User: The target is the MPN domain of UPF0758 protein Daud_1467 from Desulforudis audaxviator.

Target sequence: TVRTPEEAAGLVMEEMRYFDREHFWALVLNTKNRVLAVEKVSVGTLNSSSVHPRELFKNAIRRSAAALILVHNHPSGDPAPSPQDIELTQRLFEAGEIVGIKVLDHIIIGDNKFTSLKLEGLF

Starting nanobody, numbered sequentially along the chain: QLQLVESGGGLVQAGGSLRLSCTASGSADYMGWFRQGPGKEREFVASINLGSGRTNYVDSVKGRFTISRDNAKNTLYLQMNSLKSEDTAVYYCAALQLSYHDQTIHWGKGTRVTVSS

Predicted starting complex, target first:
Amino acid sequence: TVRTPEEAAGLVMEEMRYFDREHFWALVLNTKNRVLAVEKVSVGTLNSSSVHPRELFKNAIRRSAAALILVHNHPSGDPAPSPQDIELTQRLFEAGEIVGIKVLDHIIIGDNKFTSLKLEGLF
Amino acid sequence: QLQLVESGGGLVQAGGSLRLSCTASGSADYMGWFRQGPGKEREFVASINLGSGRTNYVDSVKGRFTISRDNAKNTLYLQMNSLKSEDTAVYYCAALQLSYHDQTIHWGKGTRVTVSS
Repeated sequence: TVRTPEEAAGLVMEEMRYFDREHFWALVLNTKNRVLAVEKVSVGTLNSSSVHPRELFKNAIRRSAAALILVHNHPSGDPAPSPQDIELTQRLFEAGEIVGIKVLDHIIIGDNKFTSLKLEGLF
Repeated sequence: QLQLVESGGGLVQAGGSLRLSCTASGSADYMGWFRQGPGKEREFVASINLGSGRTNYVDSVKGRFTISRDNAKNTLYLQMNSLKSEDTAVYYCAALQLSYHDQTIHWGKGTRVTVSS
């Protein structure tokens, strides 16, 4: 199960911290916070062309997801969120509220460090 | 571009009822209501999947508010019963299109609801 930002980061840290490009993944959770799937959504610079709510929520709906945790890495090793990271997260959160699949957090993976946008109050 | 026009807002006494309407100029996959109270951030209220009819509500309105749609008229409704002063807000209609790569949430201009005690 995944109940805290530390647990989410722990699941993906060793794989994502070493990527040389940005990878955006979604952890698909059931009502008991068990990970049903890891959806590998995009590789490369994050923007509206690379992270589409349609594809994200289409797969989440197909899997009967109760919730999502968004994760992406910064190849620099610095997990500080960009303005684009924040805007994307807010947009996906609002879409999730409409769809009925809650976006619980967005975790940014750096070099053995992470930032939780939820804990930072950024959405 | 999809246009959304809200109506039905007004002044109502606590414990009273009000019905909001939102007419859409085209189709969407989901429609819903958000609200923004004085000095507060916009919050989700309710939504409906226009294909399946499945609804979703924020906990604070469950049992008091009902979202529905007249498919023939492209009109979304929010029946608000047992209104409380904390329901005072500008209510915004929202529509989400998931049809291809341009998944923008479309917003109406809002309709004001004031609940007096």

Model: Every structure and binding outcome discussed here is computed rather than measured.

User: What does the replacement H101T do to the nanobody?

Model: H101 has no lasting contact with the target. The design comes out behind the starting sequence in the prediction. It has no reliable pose, so contacts cannot explain why.

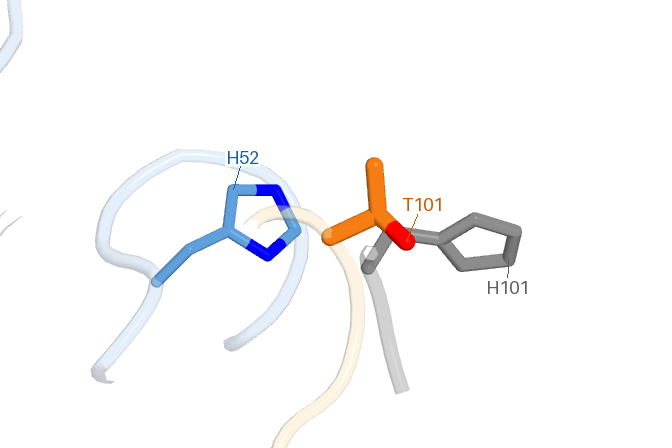
H101T overlaid on the parent's pose near target H52, with the old side chain gray, the new one orange and target residues blue. Each close-up shows one of several predicted models, with close polar atoms joined by dashes; a bond that most other predictions lack is treated as absent in the text.

User: What about L96F?

Model: L96 rests against target A95 and I98. Predicted affinity decreases sharply. The model cannot place this design with confidence; a ring may be too bulky against that helix.

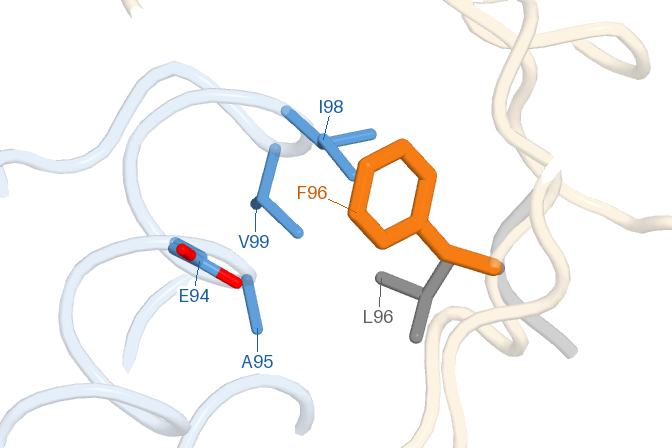
L96F overlaid on the parent's pose, with target E94, A95, I98 and V99.

User: And S99E?

Model: S99 only grazes target R54. By the model, this design is far less likely to bind. No dependable pose emerges, leaving it unclear why glutamate fares badly near an arginine.

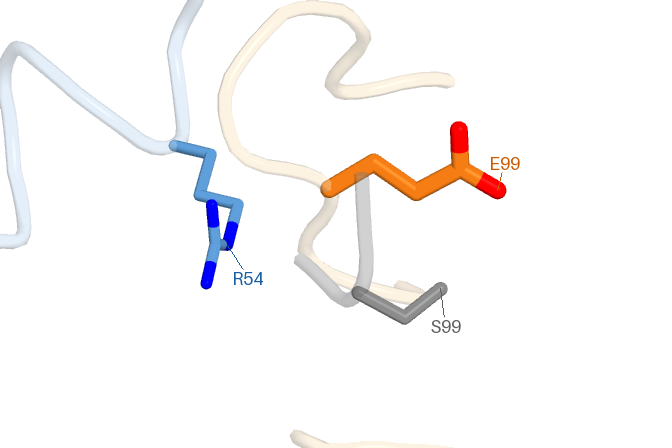
S99E overlaid on the parent's pose beside target R54.

User: How does H101T+Q103L fare?

Model: H101 lacks a steady partner, while Q103 lies against target H52 and P53 and hydrogen-bonds to H52 and, through its backbone, R91. Predicted affinity increases, and this design becomes the parent. T101 brushes target S49, L103 nestles among target P53, R91, L92 and A95, and binder Y100 gains packing against target H52. Since H101T alone falls behind, the gain probably comes from leucine filling a largely nonpolar patch.

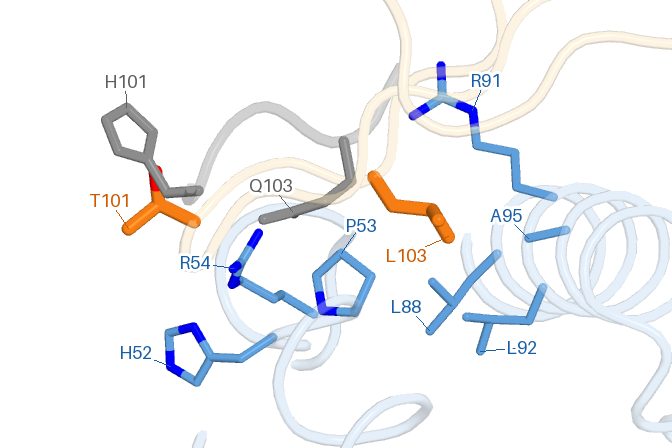
H101T+Q103L with target H52, P53, R91, L92 and A95.

User: What happens with L103Y?

Model: L103 occupies that patch of target P53, R91, L92 and A95. The prediction puts the design behind the parent. The nanobody docks differently, with Y103 against target P5, L104, D105 and K118, suggesting that tyrosine fits the original site poorly.

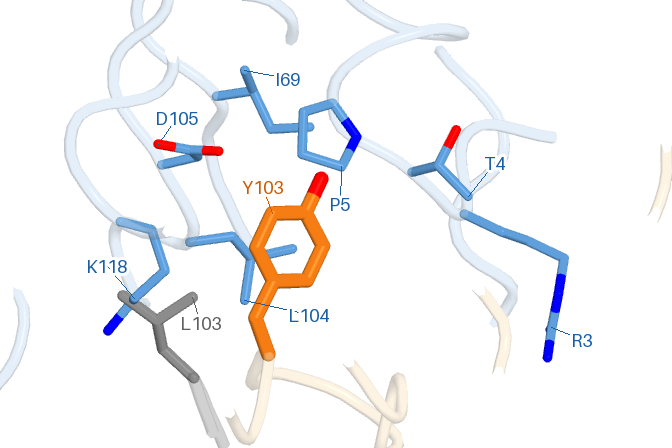
L103Y with target P5, L104, D105 and K118, the parent overlaid on the new pose.

User: And Y30W+I105H?

Model: Y30 leans on target I98 and V99, and I105 on target E94, A95 and I98. Predicted affinity drops steeply, and no convincing pose is found. Extra bulk or extra polarity could disturb the packing around target I98, but this pair cannot separate the two.

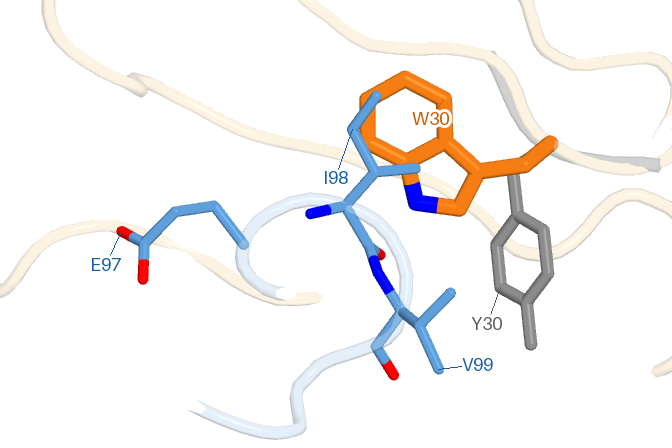
Y30W overlaid on the parent's pose, with target E97, I98 and V99.

User: What does Y30F+N56Y+Y100P do?

Model: Y30 touches target I98 and V99, N56 hydrogen-bonds to the backbone of target E97, and Y100 meets target H52 through packing and a backbone hydrogen bond. The design comes out ahead in the prediction and is the new parent. F30 keeps the same partners, and P100 only skims target H52 and R54. Y56 covers target V99 and G100 and hydrogen-bonds to the V99 backbone. That added packing may help, though no single replacement can take the credit.

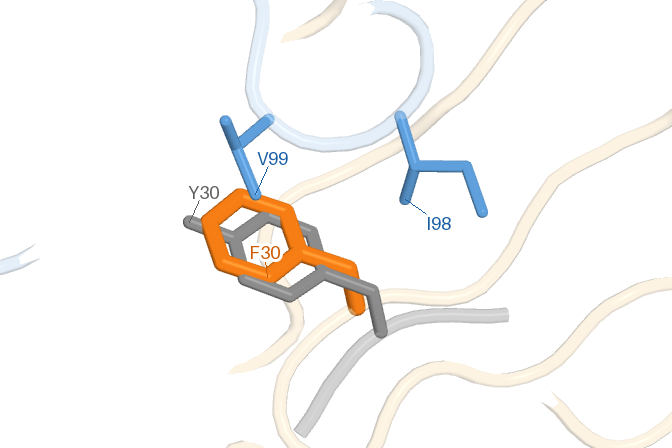
Y30F beside target I98 and V99.

User: How about L98Y+D102T?

Model: Binder L98 lies along target R54, and D102 lightly touches target S48, P53 and R91. Binding becomes much less likely, by the model. Without a trustworthy pose, crowding by tyrosine and loss of a negative charge near target R91 both remain possible causes.

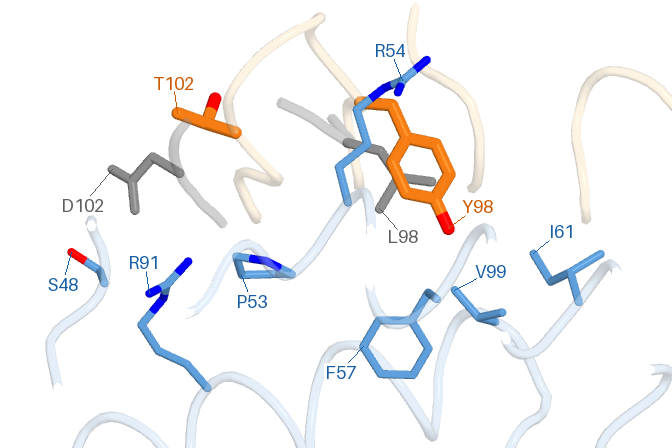
L98Y+D102T with target S48, P53, R54, F57 and R91.

User: And L96V+L103F?

Model: L96 contacts target A95 and I98; L103 contacts target P53, R91, L92 and A95, with a backbone hydrogen bond to R91. Predicted affinity decreases. V96 reaches only target I98, and F103 shifts to target P53, R54 and A95. Binder Y56 loses its hydrogen bond, and binder L98 its packing on target R54. Either the shorter valine or the rigid ring could loosen the fit.

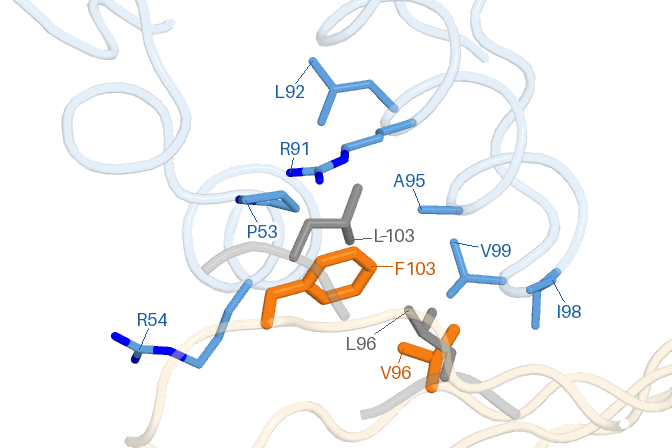
L96V+L103F with target P53, R54, R91, L92, A95 and I98.

User: What comes of F30N?

Model: F30 sits against target I98 and V99. Predicted affinity is essentially unchanged, so the parent stays. N30 touches target I98 and hydrogen-bonds to its backbone. Binder D29 gains a salt bridge to target R54 and binder L98 reaches target P53, while binder W107 leaves target E94. The gains and losses seem to cancel.

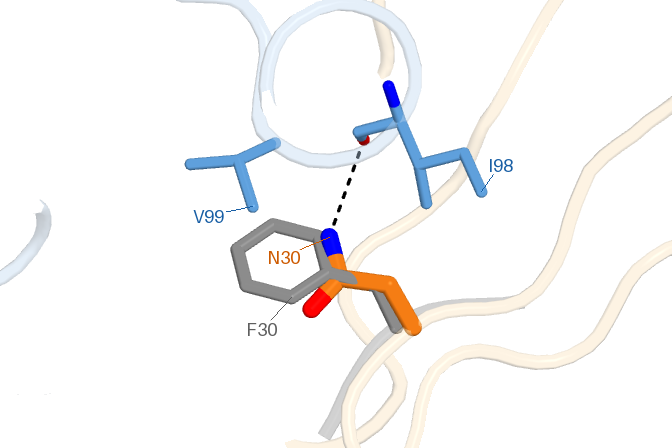
F30N beside target I98 and V99.

User: And S47F?

Model: S47 sits against target I98 and hydrogen-bonds to its backbone. The design falls far behind in the prediction, with no settled pose. Phenylalanine lacks the hydrogen-bonding hydroxyl and probably needs more room than is available.

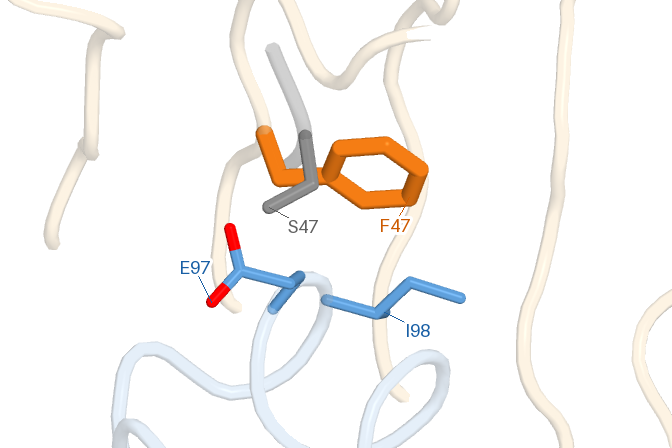
S47F with target E97 and I98.

User: What about P100D?

Model: P100 makes only glancing contact with target H52 and R54. By the model, the design is more likely to bind, and it becomes the parent. D100 itself just brushes target R54, but binder T101 gains a backbone-to-backbone hydrogen bond with that arginine. Binder L103 trades target R91 for R54, while binder Y56 loses its hydrogen bond and binder L98 its R54 packing. Removing proline may let the loop resettle, and a negative charge may suit the nearby arginine.

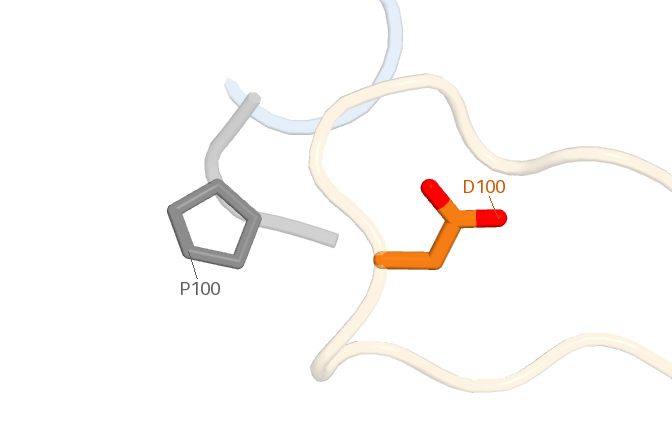
P100D, with the parent overlaid on the new pose.

User: What does L96V do alone?

Model: L96 spans target A95 and I98. Predicted affinity decreases. V96 again keeps only target I98. Binder F30 and I105 pick up target I61 and A95, respectively, and backbone bonding to target R54 passes from binder T101 to D100. With phenylalanine also disfavored, leucine appears to offer enough reach without excess bulk.

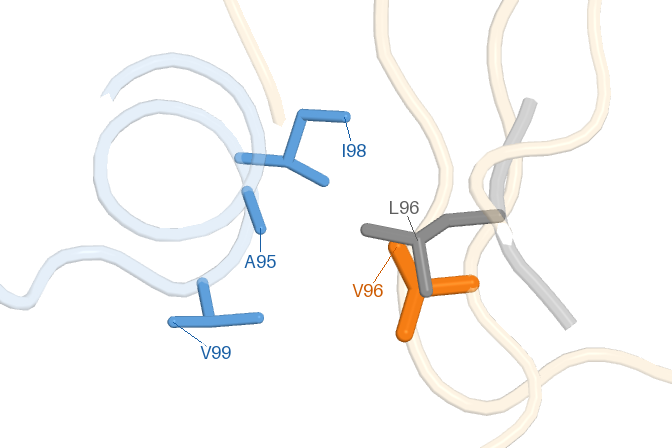
L96V with target A95, I98 and V99.

User: How does S47K fare?

Model: S47 still holds target I98 through packing and a hydrogen bond to its backbone. The model makes this design far less likely to bind and finds no reliable placement. As with phenylalanine, the space probably cannot take a large side chain.

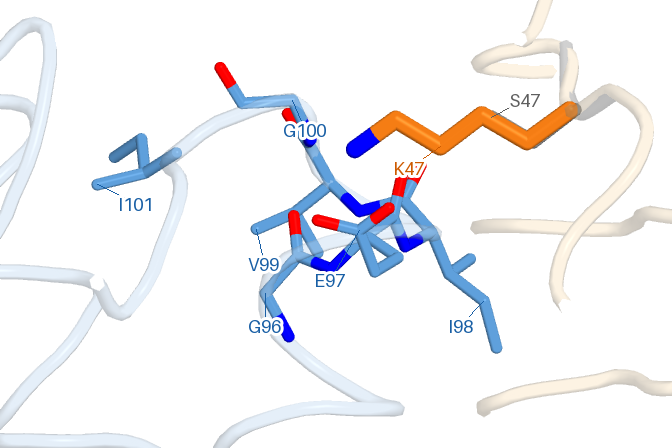
S47K overlaid on the parent's pose, with target G96 through I101.

User: And I105H alone?

Model: I105 presses against target E94 and I98. There is a large decrease in predicted affinity, and the pose is uncertain. A polar ring is probably a poor substitute for aliphatic packing here. This replacement could account for the Y30W+I105H result, which leaves the effect of Y30W unknown.

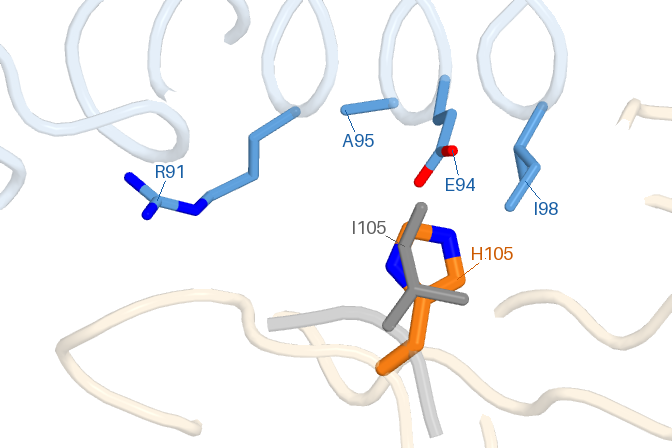
I105H with target R91, E94, A95 and I98.

User: What happens with L103M?

Model: In this parent, L103 touches target P53, R54 and F57. The design comes out ahead in the prediction and is kept. M103 lies against target P53, R91 and L92, with a backbone hydrogen bond to R91. Binder Y56 regains its bond to target V99, and binder L98 meets target R54 and F57. Binder F34 loses contact with target E94, and T101 its bond to target R54. Flexible, unbranched methionine may fit the patch while letting its neighbors settle.

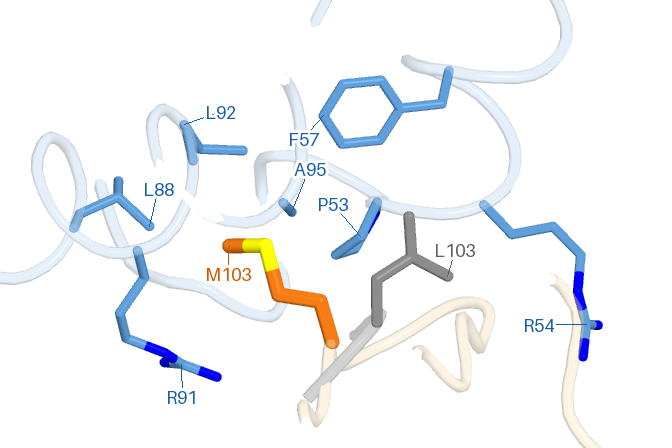
L103M with target P53, R54, F57, R91 and L92.

User: Which design ranks highest overall?

Model: The one carrying Y30F+N56Y+Y100D+H101T+Q103M. It is far ahead of the start in the prediction, with a confidently modelled interface.

Its sequence: QLQLVESGGGLVQAGGSLRLSCTASGSADFMGWFRQGPGKEREFVASINLGSGRTYYVDSVKGRFTISRDNAKNTLYLQMNSLKSEDTAVYYCAALQLSDTDMTIHWGKGTRVTVSS

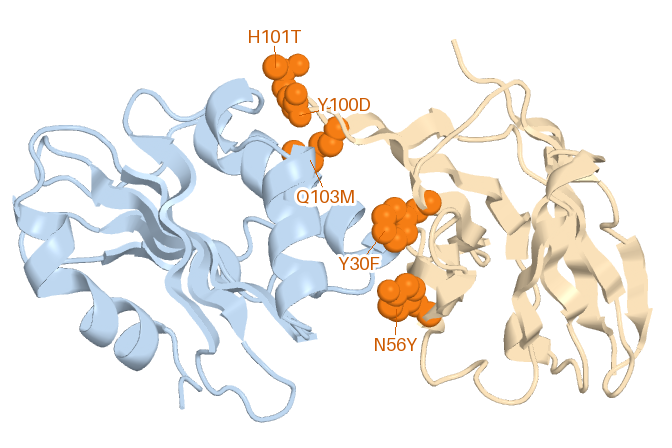
The whole final complex, with the target pale blue, the binder pale orange and side chains that differ from the start as orange spheres.

User: What does this target want from a binder?

Model: The predictions favor nonpolar packing around target A95, I98 and V99, supplied by binder F30, F34, Y56, L96 and I105. Leucine is preferred at binder position 96, isoleucine at 105 and a small, hydrogen-bonding serine at 47, whereas 30 also accepts asparagine. Against target P53, R91 and L92, position 103 does best with a nonaromatic hydrophobic chain, especially methionine.

Complementary charges border this core in the model: binder R42 pairs with target E94, binder D100 with target R54, and binder D102 with target R91, although D100 also lies near the like charge of target E55. The backbones of binder L98 and S99 further anchor target R54.

The predictions disfavor large side chains at binder position 47, valine or phenylalanine at 96, glutamate at 99, tyrosine at 103, histidine at 105, and L98Y+D102T as a pair.